Designing a nanobody against a Planococcus DUF1878 protein

The target is a DUF1878 domain-containing protein from Planococcus, or possibly one domain of it.

Target sequence: MGYGESESLHEEIEKLKFHNRTLLALLGDVMEDKMREPTIHEAIVVHDLSKTELQQFTQLIRGYNGDINAFKQQAASMGPKFTNLTVTGLMQGFAGSGILSGKCEEILQSYENN

Starting nanobody: EVQLVESGGGLVQPGRSLTLSCAASGFKVEYYIMGWYRQAPGKQRELVAAIVNVIPSYADSVKGRFTISRDNAKNSIYLQMNSLRPEDTALYYCAALKIRRKNPYWGQGTQVTVSS

Predicted complex (target, then binder):
Amino acid sequence: MGYGESESLHEEIEKLKFHNRTLLALLGDVMEDKMREPTIHEAIVVHDLSKTELQQFTQLIRGYNGDINAFKQQAASMGPKFTNLTVTGLMQGFAGSGILSGKCEEILQSYENN
Amino acid sequence: EVQLVESGGGLVQPGRSLTLSCAASGFKVEYYIMGWYRQAPGKQRELVAAIVNVIPSYADSVKGRFTISRDNAKNSIYLQMNSLRPEDTALYYCAALKIRRKNPYWGQGTQVTVSS
């Protein structure tokens, strides 16, 4: 049995994720308005979204027709990372960035109410 | 109805620690921008710390000494205050801001006094 010959690929990926979140914290430290609107770019990093997942989630928002229960089921079906915290965090990021903000605000209100 | 109730304040000696709590009702803290403010007598209310999309940030005067945290299960936020100084003496307020709104909700405040 070899000891300490290499770190796993998983360990290296987790290290890079930690670096990305540390860089976000640094950005927060230099910003003047600490109670600022969230951005979609922050949310992507925080919730570990891929480009494909972002594209799929964006289309889910665009297709929202007022049926919150269907939306919640479809969002959860995107994978285990799509908890309510992730879903609402991404939509807060969209709304804070001014992207799809009307739909995002409507959906977010339904999450808060339910 | 939205309510924020701060607790954990008190009189402490310089160099000691306190933990402030803010219990929210009428909304879920994970859907709001949450922060701590403080106001010393004769001064304007100032931001101490905030959480935006799980990322904390701090006023320069408290960096490295204070830590903000959120517990969604208890619907609460906290402020761990270490290495307290007399200039940290103030009434500490919890604030909650719904995204894309102008005016936060405020708690009633909890007094922190740092004195020998």

The site combines a target loop, Glu32 to Pro38, with helical surfaces that include Val46, His47, Leu85 and the stretch from Glu105 to Glu112. Residues are numbered sequentially along each chain, not by an antibody scheme. All structures and outcomes here are computed predictions, plausible but untested by experiment. Each mutant is built on, and compared with, the best design so far, called the incumbent.

1. Q: Is the A50V, I55V mutant predicted to be better, worse or tied? A: Tied, so the starting design stays. The binder's Val50 meets target Lys34 and Met35, as alanine does. Shortening CDR2 residue 55 gives up target Leu24 and most contact with Val46, at no evident net cost.

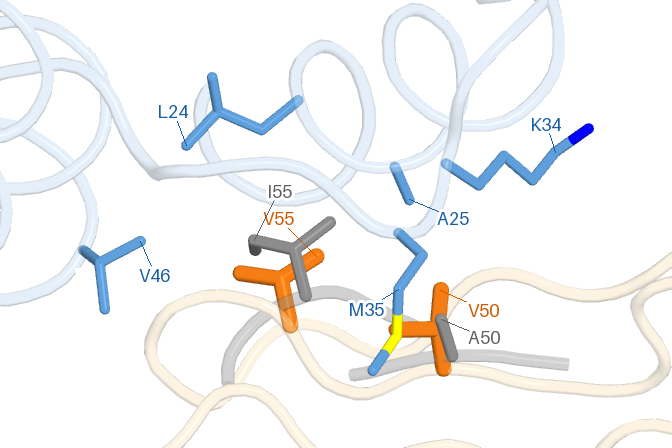
A50V and I55V, old side chains gray and new ones orange, with target Leu24, Lys34, Met35 and Val46 in blue. Here and below, any dashes link polar atoms that lie close in one sampled model; only those that persist from model to model count as bonds in the text.

2. Q: Would the S57R, N103D mutant be expected to bind better or worse? A: Better, and both substitutions carry forward. The binder's Ser57 rests against target Gly28, whereas arginine reaches a salt bridge with Glu42 and hydrogen-bonds to the backbone of Lys34 and Arg36. Binder residue 103 makes no lasting contact either way, but neither substitution can be credited alone.

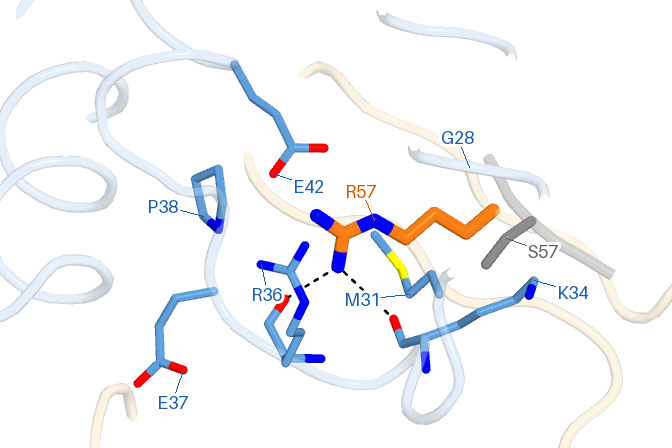
S57R with target Gly28, Lys34, Arg36 and Glu42.

3. Q: P56I makes a better predicted binder: agree or disagree? A: Agree, and it becomes the incumbent. Neither proline nor isoleucine holds a contact with the target, so direct contacts do not explain the gain. Removing proline's constraint may let CDR2 settle more comfortably.

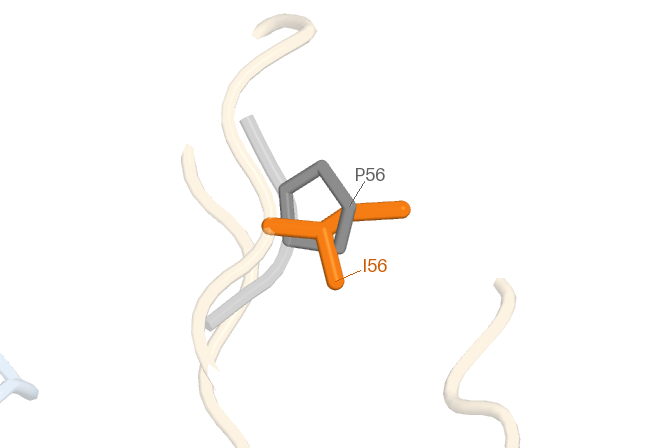
P56I, with no target residue near enough to draw.

4. Q: Does V54P raise predicted affinity? A: No, it reduces it sharply. The binder's Val54 nestles against target Val46, His47 and Leu85, and proline loses Leu85. Its ring also restricts the backbone, which may distort CDR2.

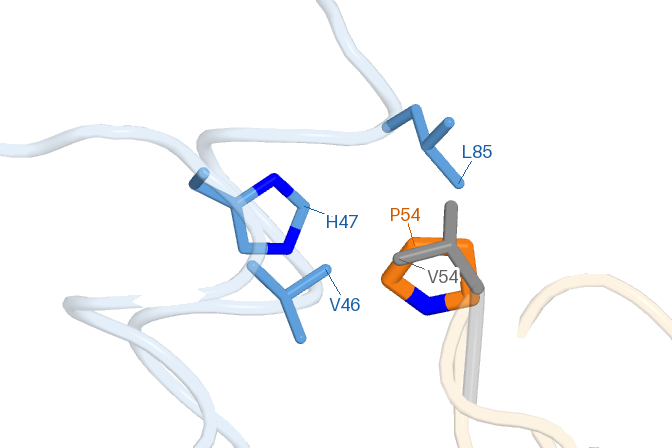
V54P with target Val46, His47 and Leu85.

5. Q: How does N53D alter the modelled interaction? A: It diminishes it. The binder's Asn53 hydrogen-bonds to target His47 and the Leu85 backbone, and aspartate keeps only the His47 bond. Unlike an amide, a carboxylate cannot donate to a backbone carbonyl, which probably explains the loss.

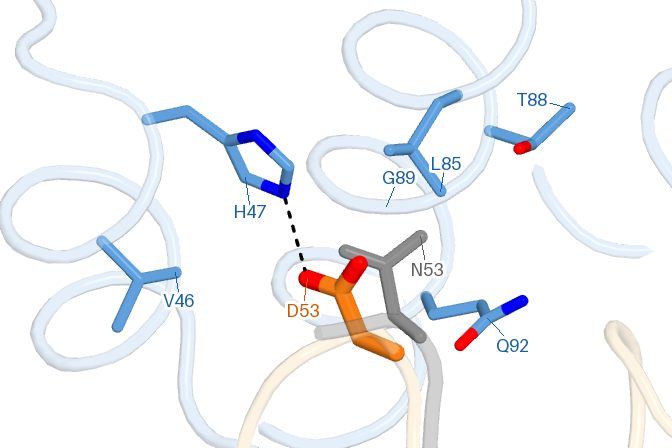
N53D with target His47, Leu85 and Gly89.

6. Q: So if we introduce Y31F, does predicted binding go down? A: No, it holds steady, and the incumbent stays. This CDR1 ring still lies against target Thr88, Tyr111 and Glu112 and adds Leu108, suggesting that the hydroxyl is dispensable.

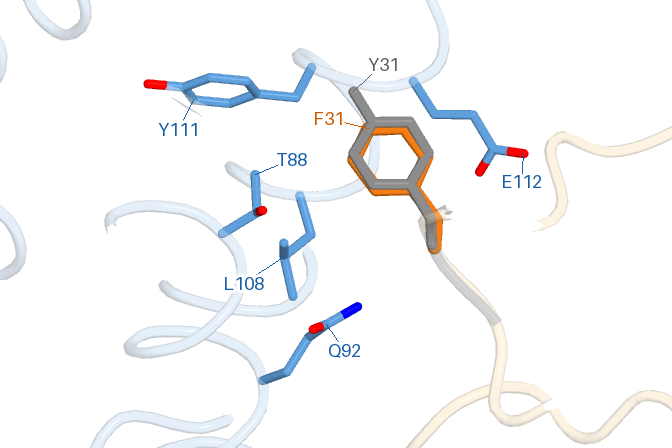
Y31F with target Thr88, Leu108, Tyr111 and Glu112.

7. Q: Which prediction fits V52L: better, worse or tie? A: Tie, so valine stays. Leucine keeps this CDR2 position on target Pro38 and extends to Gln92, but the binder's Tyr31 leaves target Thr88. Such shifts may cancel out.

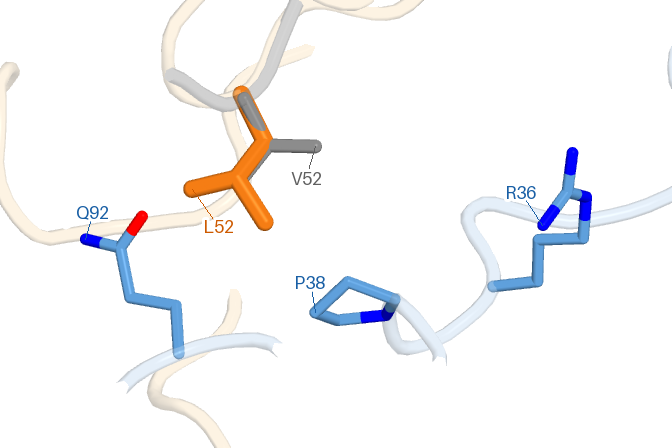
V52L with target Arg36, Pro38 and Gln92.

8. Q: Should we expect the K28E mutant to bind better or worse? A: Neither, and it is set aside. CDR1 residue 28 loses a hydrogen bond to the backbone of target Glu112. The bond from its own backbone to Glu112 survives, perhaps explaining why charge reversal is tolerated.

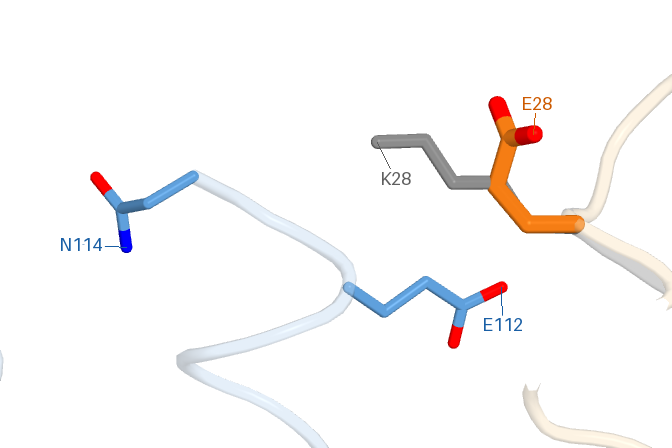
K28E with target Glu112 and Asn114.

9. Q: The N53A, K98T mutant beats the incumbent: agree or disagree? A: Disagree; it is predicted to bind far worse. Alanine cannot form the binder's Asn53 bonds to target His47 and Leu85, and threonine is probably too short to replace Lys98's bond to target Gln109. No reliable bound arrangement emerges, and the blame cannot be divided.

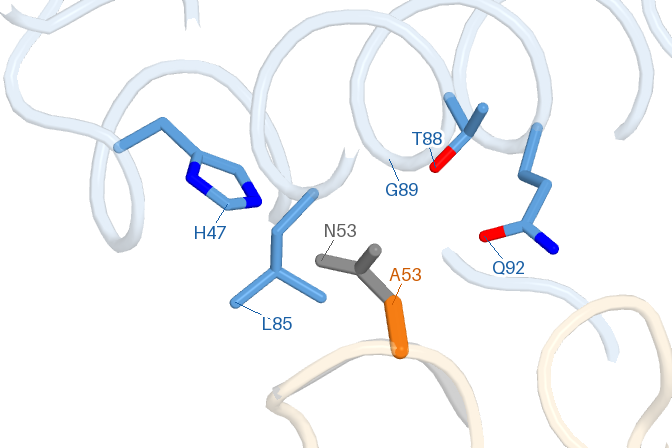
N53A laid onto the earlier design's pose, with target His47, Leu85 and Gly89.

10. Q: Is V54L a predicted gain in affinity? A: No, it is about unchanged, and valine stays. Leucine covers the same target patch of Val46, His47 and Leu85, which apparently accepts either branched hydrophobic side chain.

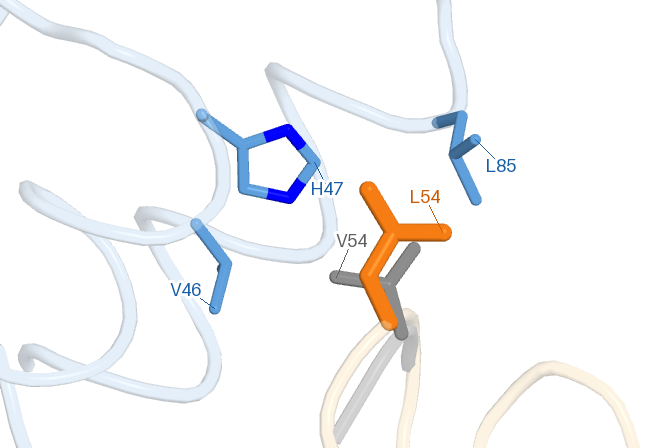
V54L with target Val46, His47 and Leu85.

11. Q: What does R100Y do to the computed interaction? A: It weakens it. This CDR3 position keeps its backbone bond to target Glu37, but trades a salt bridge with Glu105 and a bond to the target's Ala95 backbone for a hydrogen bond to Ser101. A bulky, rigid ring may fit poorly here.

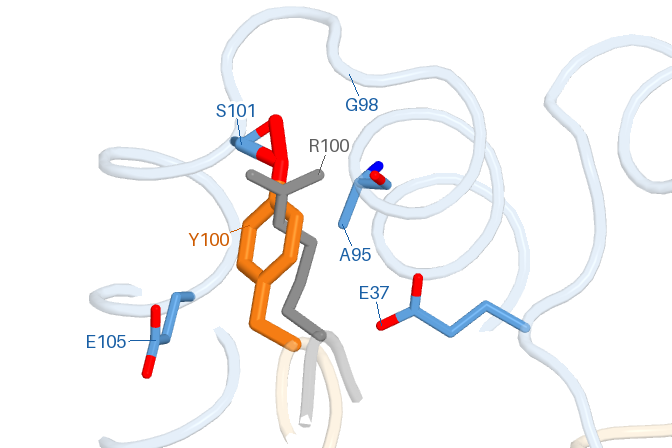
R100Y with target Glu37, Ala95, Ser101 and Glu105.

12. Q: If we introduce A95G and K98E, does predicted binding drop? A: Yes, steeply, and the nanobody can no longer be placed with confidence. In the incumbent, binder Ala95 touches target Met35 and binder Lys98 bonds to target Gln109. Glycine may loosen that packing, and glutamate may be repelled by the acidic helix; either could be responsible.

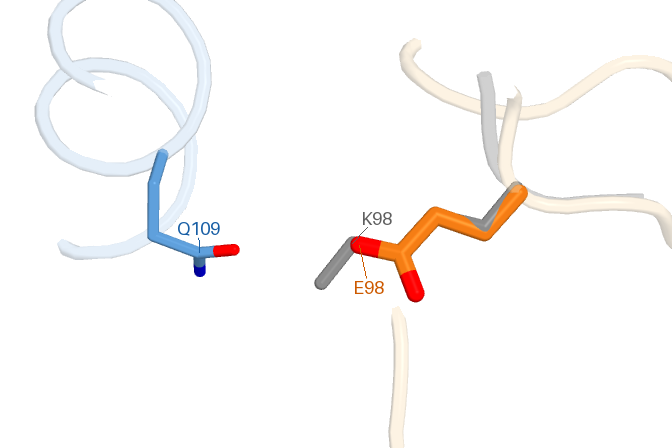
K98E laid onto the earlier design's pose, with target Gln109.

13. Q: Better, worse or tie for the R57S, R101G mutant? A: A predicted tie, so neither substitution is kept. The binder's Ser57 only grazes target Glu32, giving up arginine's Glu42 salt bridge and loop hydrogen bonds, while residue 101 loses a marginal contact with target Glu105. Unless R101G compensates, Arg57 matters less than its contacts suggest.

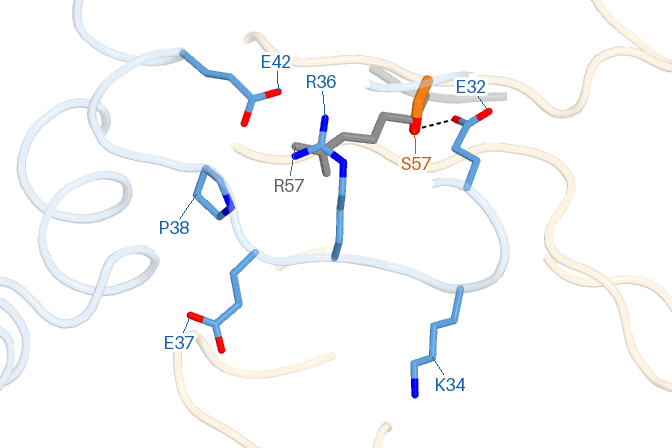
R57S with target Glu32, Lys34, Arg36 and Glu42.

14. Q: Would the R57Y mutant bind better or worse than the incumbent? A: About the same, by prediction, and arginine stays. Tyrosine abandons target Lys34, Arg36 and Glu42 to lean on Glu32 and hydrogen-bond to its backbone. A positive charge here appears optional.

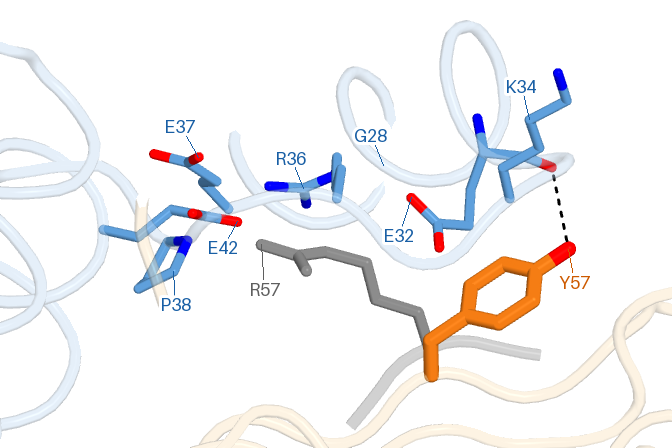
R57Y with target Glu32, Lys34, Arg36 and Glu42.

15. Q: R57E improves predicted binding: agree or disagree? A: Disagree; it is far worse, with no dependable structure for the complex. Glutamate replaces the arginine that pairs with target Glu42. Since neutral residues are tolerated, repulsion is a likelier cause than the missing salt bridge.

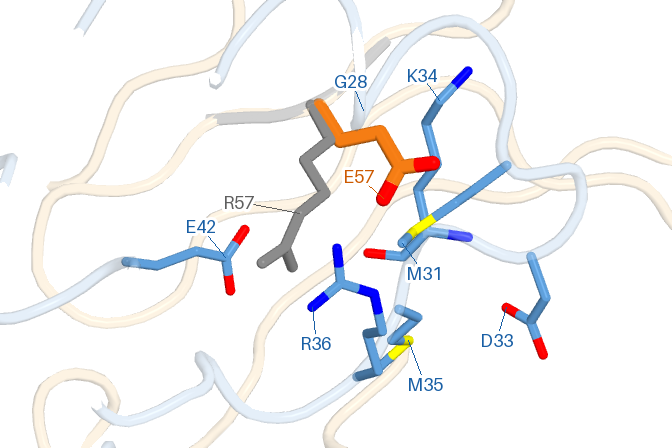
R57E laid onto the earlier design's pose, with target Asp33, Lys34, Arg36 and Glu42.

16. Q: Does Y58E increase computed affinity? A: No, it stays about level, and the incumbent stands. The binder's Tyr58 merely brushes target Lys34 and glutamate finds no stable partner, so there seems little to lose.

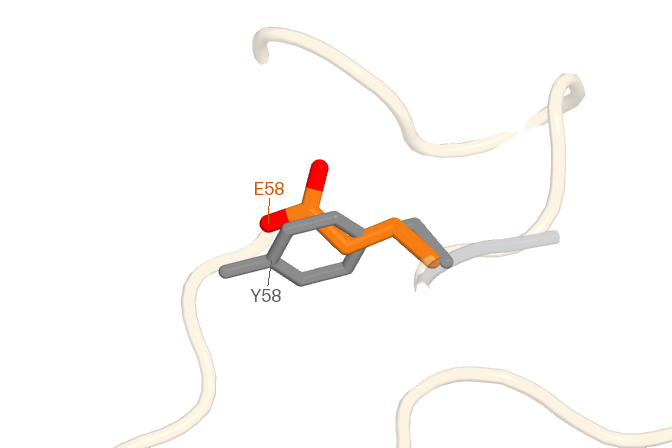
Y58E, with no target residue near enough to draw.

17. Q: How does Y31T change the predicted interaction? A: It is diminished. Threonine makes a backbone hydrogen bond to target Gln92 but loses the ring's contacts with Thr88, Tyr111 and Glu112. Given the phenylalanine tie, broad aromatic packing seems to be what counts.

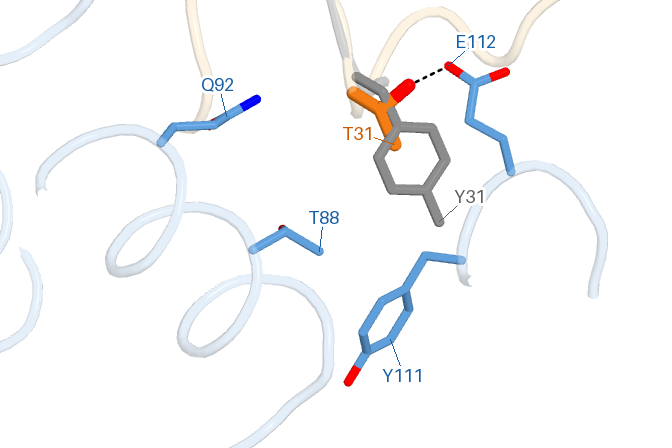
Y31T with target Thr88, Gln92, Tyr111 and Glu112.

18. Q: So with R100G, does predicted binding go down? A: No, it goes up, and the substitution is kept. Glycine retains the backbone bond to target Glu37 while shedding arginine's contacts with target Ala95 and Glu105. Elsewhere, the binder's Tyr37 gains a bond to the target's Met35 backbone, and binder Leu97 meets that methionine as Leu47 and Ala50 leave it. Glycine may let CDR3 settle in a way that arginine and tyrosine cannot.

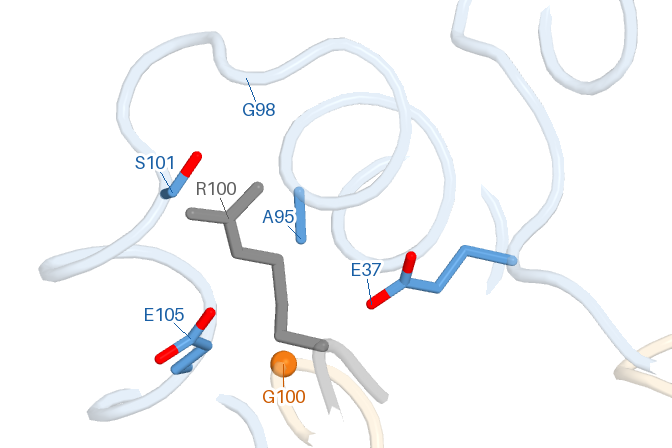
R100G with target Glu37, Ala95, Ser101 and Glu105.

The best design overall carries P56I, S57R, R100G and N103D. It is predicted to bind far better than the starting nanobody, with a confidently modelled interface.

Final nanobody: EVQLVESGGGLVQPGRSLTLSCAASGFKVEYYIMGWYRQAPGKQRELVAAIVNVIIRYADSVKGRFTISRDNAKNSIYLQMNSLRPEDTALYYCAALKIGRKDPYWGQGTQVTVSS

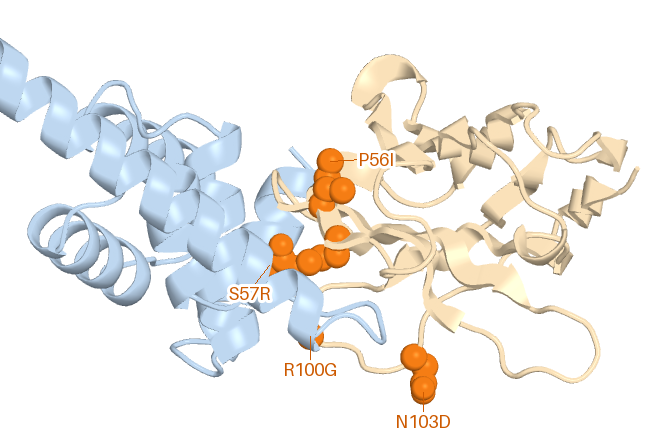
The final complex, target pale blue and binder pale orange, with side chains that differ from the start as orange spheres.

What does this target want from a binder? Against its helices, the predictions favor an aromatic ring at binder position 31, a hydrogen-bond-donating asparagine at 53, and valine or leucine at 54. Lysine at 98, facing target Gln109, is prudent to keep, although it is never changed alone.

At the target's loop, they favor surrounding Met35 with binder Ile33, Tyr37, Ala95, Leu97 and Pro104. They prefer glycine at binder position 100, whose backbone bonds to target Glu37, and isoleucine over proline at 56, while 57 accepts arginine or the neutral residues tried.

They disfavor acidic side chains at binder positions 53 and 57, and possibly 98, along with proline at 54, threonine at 31 and tyrosine at 100. Preserving the packing and the well-placed hydrogen bonds appears to matter more here than keeping every salt bridge.